The target is an AbiEi antitoxin C-terminal domain-containing protein from Gammaproteobacteria.

Target sequence: MNTLNRDNLYSHMKAGSVYRREDLLSFSSNLDRDLNTLVEANKLKKPATGLYYKPKKSRFGLLPPTDEALVKGFLHKPFLMYSWNDYNKLGLGLTQLYNKVVVYNSERHEDKKLGNRVFSFKRPNNGFPIKLTKEFLLVDLLNNAKYLTEDVSQLQLKVEKNLSQFDKDLLVKLSAKYGKVATRKYLHAFLGD

Starting minibinder: QQQQYTEEELKEAFMLEMQEEVAELYQEMQAEGEDFDEEKFLEEYEELAKQYAEYFQYFVENQ

All structures and binding changes described here are computed predictions, not measurements.

## Round 1: A13D and Q51S

In the binder's first helix, Ala13 rests against the target's Arg59 and Phe60. In its second helix, Gln51 lies on target Thr66. Mutating them to aspartate and serine leaves computed binding about level, so the starting design stays. The variant cannot be placed reliably on the target, leaving it unknown whether Asp13 reaches Arg59.

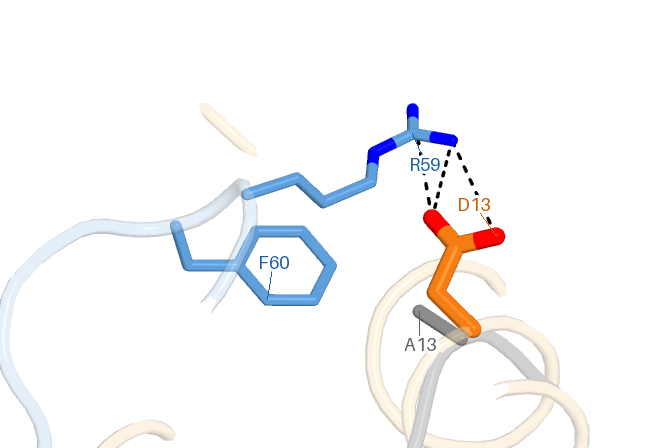
A13D beside target Arg59 and Phe60, with the old side chain gray, the new one orange and target residues blue. These views use one predicted model apiece and draw its polar contacts as dashes; the text counts only contacts that most of the models share.

## Round 2: L10I and K11A

Both mutations are in the first helix, where Leu10 touches target Phe60 and Lys11 has no lasting contact. Predicted binding is essentially unchanged, and neither is kept. The binding geometry is uncertain, but a similar hydrophobic residue and a change away from the contacts would plausibly matter little.

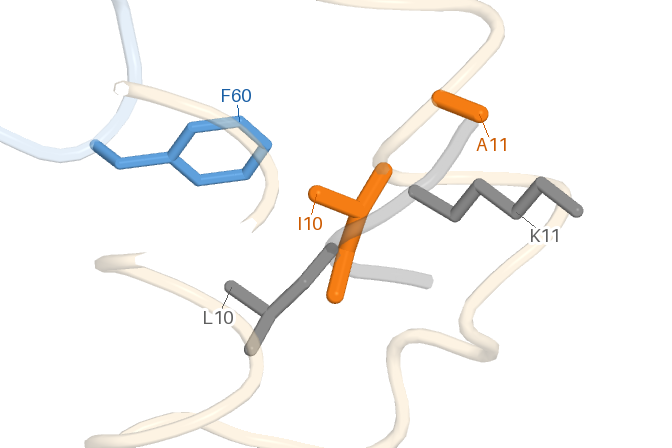
L10I and K11A, shown with target Phe60.

## Round 3: Y55L

Tyr55, in the binder's second helix, spans target Lys56, Leu63 and Thr66. Replacing it with leucine is predicted to diminish binding, so tyrosine stays. There is no dependable model of the new contacts, though leucine probably lacks the reach and flat surface that let the ring cover these residues.

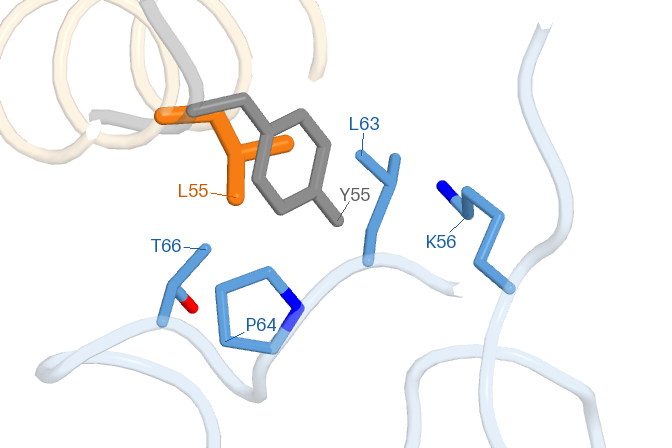
Y55L among target Lys56, Leu63, Pro64 and Thr66.

## Round 4: E17Q and M18Y

The binder's Glu17 lies against target Ser58 and hydrogen-bonds to the backbone of Arg59, while neighboring Met18 makes no consistent contact. Computed binding goes down, and the pair is dropped. With no trustworthy placement, the cost could come from losing the charge near Arg59, adding a bulky ring at 18, or both.

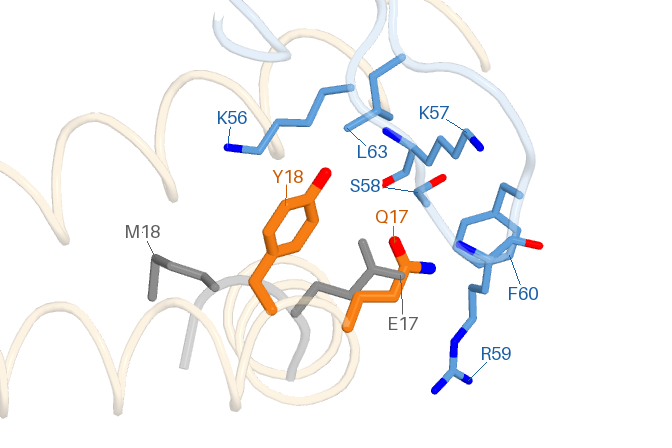
E17Q and M18Y overlaid on the earlier design's pose, near target Ser58, Arg59 and Phe60.

## Round 5: E54K and Y55N

The binder's Glu54 touches target Thr66 and Asp67, hydrogen-bonding to the Asp67 backbone despite their like charges. Tyr55 covers target Lys56, Leu63 and Thr66. Together the mutations are predicted to diminish binding and are discarded. The new contacts are unresolved. Lysine looks complementary to Asp67, but round 3 suggests that losing the tyrosine could outweigh any benefit.

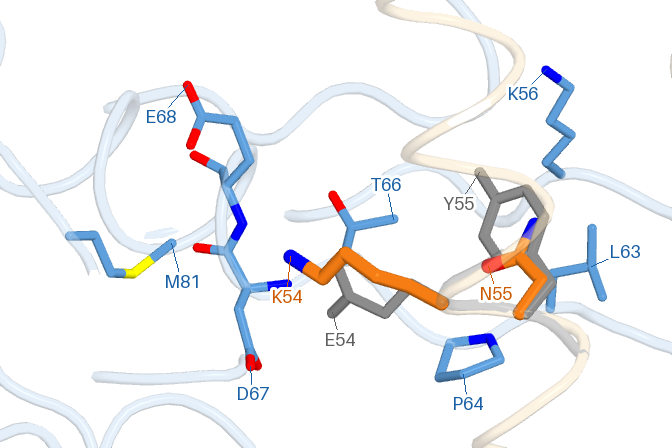
E54K and Y55N overlaid on the earlier design's pose, near target Lys56, Leu63, Thr66 and Asp67.

## Round 6: A13V and Q51S

Binder Ala13, against target Arg59 and Phe60, now becomes valine, and Gln51, on target Thr66, again becomes serine. Computed binding goes up, making this the best design so far.

Val13 keeps alanine's partners, while Ser51 only grazes Thr66. Elsewhere, binder Glu17 gains a hydrogen bond to target Ser58, and binder Glu20 and Glu47 form salt bridges to target Arg59 and Lys72, respectively. Round 1 also had Ser51, so valine outperforms aspartate at 13, probably by adding nonpolar surface against Phe60. Serine's own contribution is unknown.

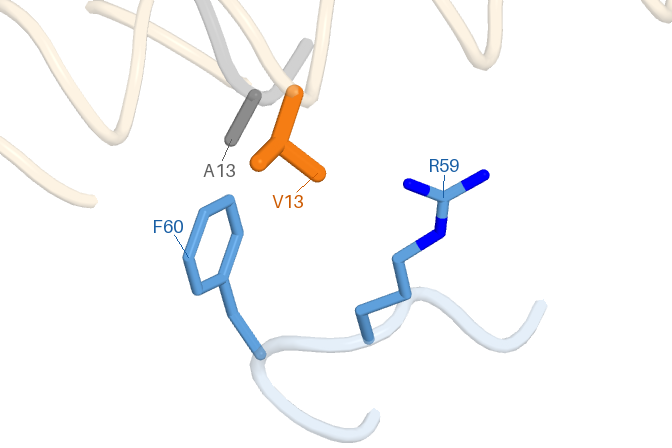
A13V against target Arg59 and Phe60.

## Round 7: E17L and E47T

Binder Glu17 now hydrogen-bonds to target Ser58 and the Arg59 backbone, and forms a salt bridge with Arg59. Glu47, in the second helix, pairs with target Lys72 but sits near the like-charged Glu68. The mutations are predicted to diminish binding and are not retained. No clear binding arrangement emerges. Neither replacement can form a salt bridge, a plausible cost that cannot be pinned on either one.

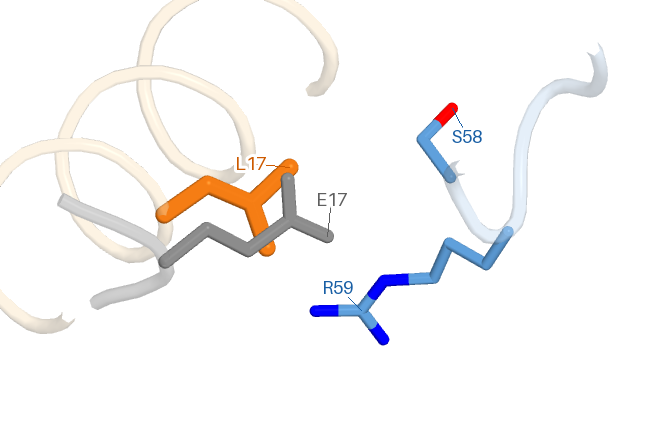
E17L beside target Ser58 and Arg59.

## Round 8: E47R

This mutation reverses the charge of binder Glu47, which sits near both Lys72 and Glu68 of the target. It is predicted to boost binding and joins the best design so far. Arg47 lies against Glu68 and forms a salt bridge with it. Turning that repulsion into attraction apparently more than repays the lost Lys72 pairing.

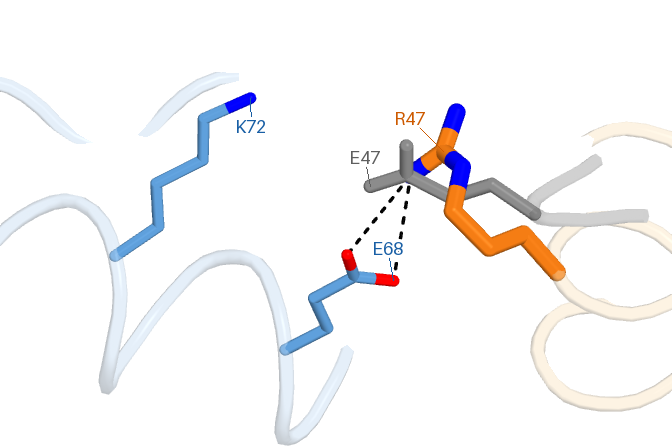
E47R with target Glu68 and Lys72.

## Round 9: F14L and E17M

In the first helix, Phe14 contacts target Phe60 and Leu63, and Glu17 makes its polar bonds to Ser58 and Arg59. With leucine and methionine in their places, computed binding goes down and the variant is set aside. Leu14 still touches Phe60 but misses Leu63, and Met17 only rests on Ser58. Either the reduced hydrophobic coverage or the lost polar bonds could be responsible.

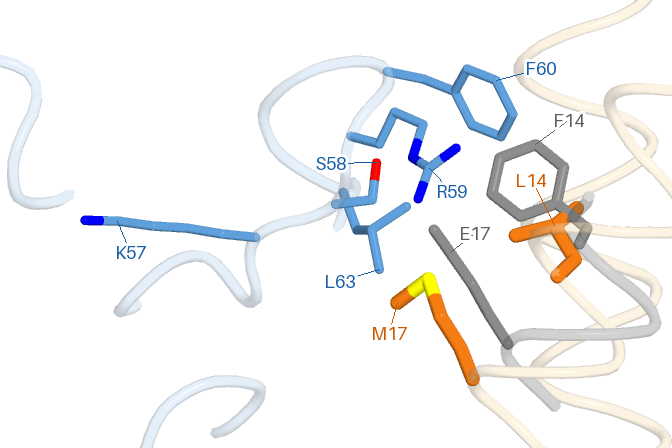
F14L and E17M near target Ser58, Arg59, Phe60 and Leu63.

## Round 10: E17P

Binder Glu17, still bonded to target Ser58 and Arg59, becomes proline. Computed binding goes down sharply, and the mutation is rejected. The complex cannot be modelled with confidence. Beyond removing the polar bonds, proline lacks the backbone NH needed in mid-helix and probably distorts the segment carrying Val13 and Phe14.

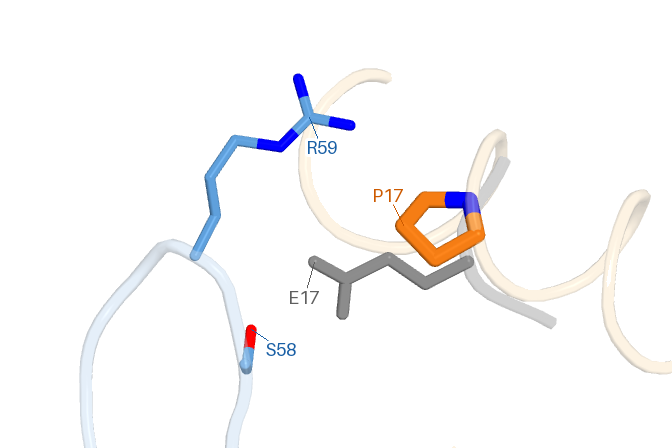
E17P overlaid on the earlier design's pose, beside target Ser58 and Arg59.

## Round 11: E17M, E54Q and F59V

Binder Glu17 engages target Ser58 and Arg59, Glu54 sits on Thr66 and the like-charged Asp67, and Phe59 touches Phe60 and Leu63. This combination is predicted to boost binding, and all three mutations carry forward.

The binder shifts on the target. Met17 lies against Lys56 and Ser58, and Val59 touches only Phe60. Gln54 keeps glutamate's contacts and adds a hydrogen bond to Asp67. Binder Glu44 and Lys50 also gain salt bridges to target Lys72 and Glu68, respectively. Relieving the repulsion at 54 is an appealing explanation, but no mutation is isolated. Met17 also appeared in round 9, so its value may depend on its companions.

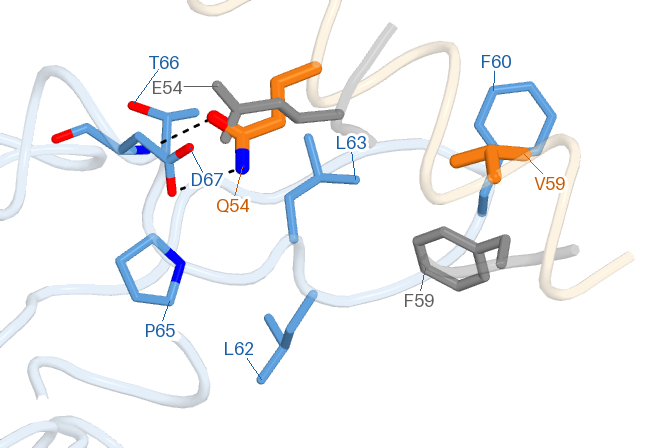
E54Q and F59V near target Phe60, Leu63, Thr66 and Asp67.

## Round 12: L10I and Y45K

Binder Leu10 touches target Phe60, while Tyr45, in the second helix, has no stable contact. Computed binding goes up, and this becomes the best design so far.

Ile10 stays on Phe60, and Lys45 finds no regular partner. Binder Arg47 gains a hydrogen bond to the target's Phe79 backbone, while the binder loses Lys50's salt bridge to Glu68 and Tyr52's hydrogen bond to Lys56. These contacts do not clearly explain the gain, and L10I brought no evident benefit alongside K11A in round 2.

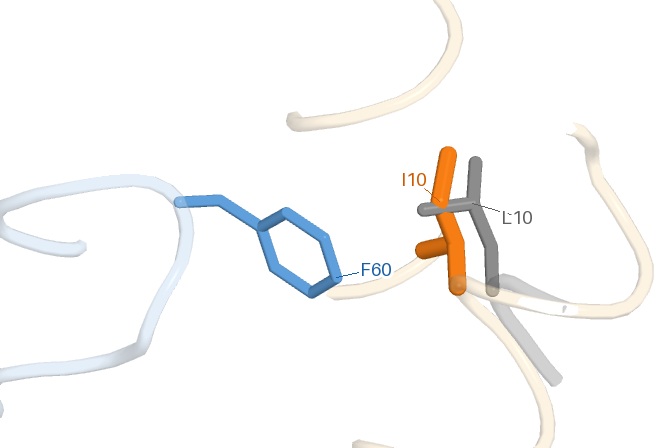
L10I against target Phe60.

## Round 13: V13G and Y55T

Binder Val13 sits against target Arg59 and Phe60, and Tyr55 against Lys56, Leu63 and Thr66. Shrinking both is predicted to diminish binding greatly, so neither mutation is kept.

Gly13 hardly reaches its partners, and Thr55 touches only Leu63 and Pro64. Binder Phe14, Met17 and Arg47 lose their respective contacts with target Leu63, Lys56 and the Phe79 backbone. New contacts, including a salt bridge from binder Glu43 to target Lys131, do not compensate. Both helices probably lose their snug fit, and glycine may also destabilize the first.

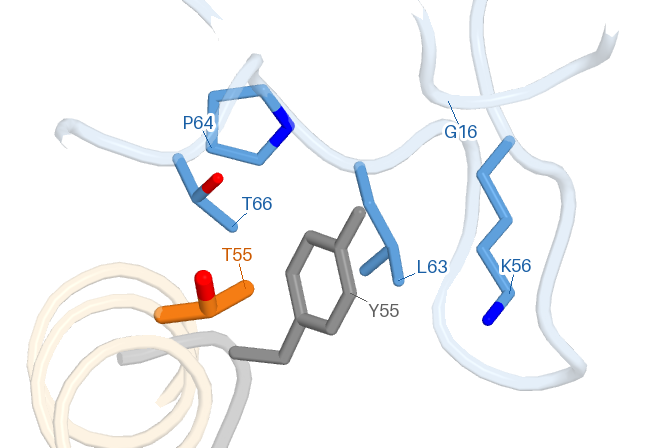
Y55T among target Lys56, Leu63, Pro64 and Thr66.

## Round 14: S51H and Q54R

Binder Ser51 now hydrogen-bonds to target Thr66, while Gln54 rests on Thr66 and hydrogen-bonds to Asp67 and its backbone. Computed binding goes down steeply with these mutations, and both are dropped.

His51 touches Thr66 without the hydrogen bond. Arg54 forms a salt bridge with Asp67, but gives up glutamine's hydrogen bonds and approaches the target's positive Arg117. The Glu43 bridge to target Lys131 reappears, while binder Arg47 leaves Phe79 and Met17 leaves Lys56. The larger side chains likely disrupt a close polar fit, though their effects cannot be separated.

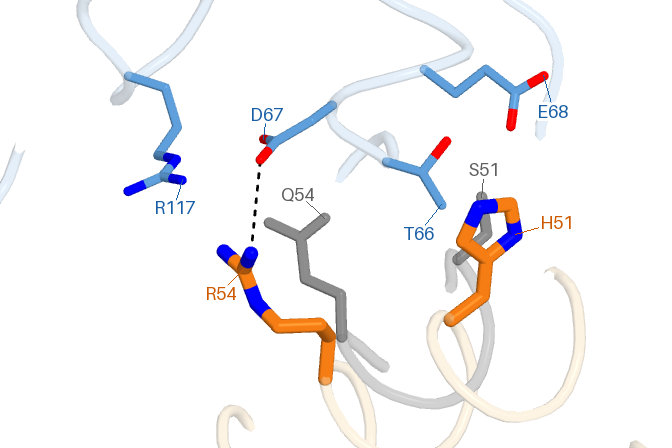
S51H and Q54R near target Thr66, Asp67, Glu68 and Arg117.

## Round 15: Q30K

Gln30, in the binder's first helix, has no persistent contact with the target. Changing it to lysine leaves predicted binding much the same, and it is not adopted. Lys30 also stays clear, which probably explains the result, although binder Arg47 loses its packing against target Glu68 and its bond to the Phe79 backbone.

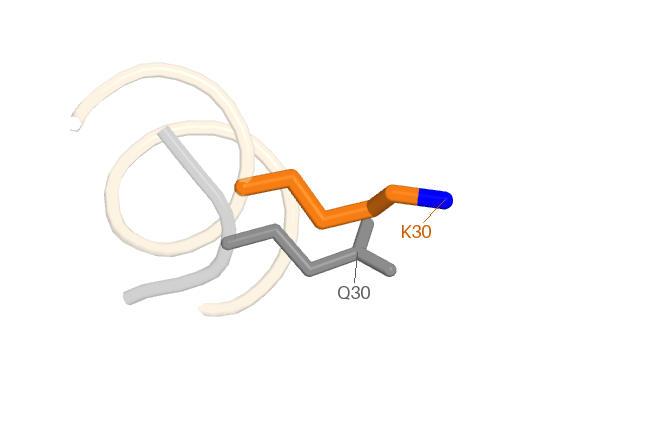
Q30K, with no target residue close enough to be drawn.

## The final design and what the predictions favor

The best design overall comes from round 12 and carries L10I, A13V, E17M, Y45K, E47R, Q51S, E54Q and F59V. Its interface is modelled confidently, and it is predicted to bind far better than the start.

Final sequence: QQQQYTEEEIKEVFMLMMQEEVAELYQEMQAEGEDFDEEKFLEEKERLAKSYAQYFQYVVENQ

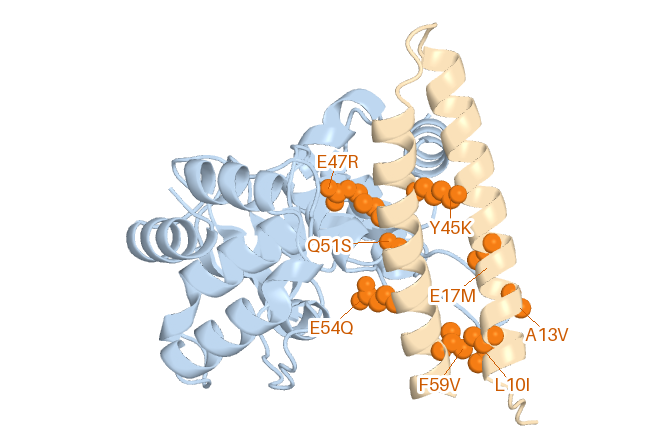
The final complex, with the target pale blue, the binder pale orange and side chains that differ from the start as orange spheres.

The predictions favor hydrophobic coverage of the target's loop from Lys56 to Thr66. Binder Tyr5, Ile10, Val13, Phe14 and Val59 surround target Phe60, with Phe14 also reaching Leu63 and Tyr58 covering Pro64. Position 13 appears to suit a compact nonpolar residue, and 55 a large aromatic one, since every variant lacking Tyr55 fares worse. At the loop's edge, binder Glu21 pairs with target Lys56, and position 17 accommodates glutamate or, in the right context, methionine.

Around target Thr66 and Asp67, the favored design uses neutral hydrogen-bonding side chains, Ser51 and Gln54. The clearest single gain is arginine at binder position 47, facing target Glu68.

The predictions argue against proline at 17, shrinking 55, and stripping back 13 along with it. They also call for caution with a positive charge at 54: it looks suited to target Asp67, but both variants carrying one, each with a second mutation, are predicted to bind less well.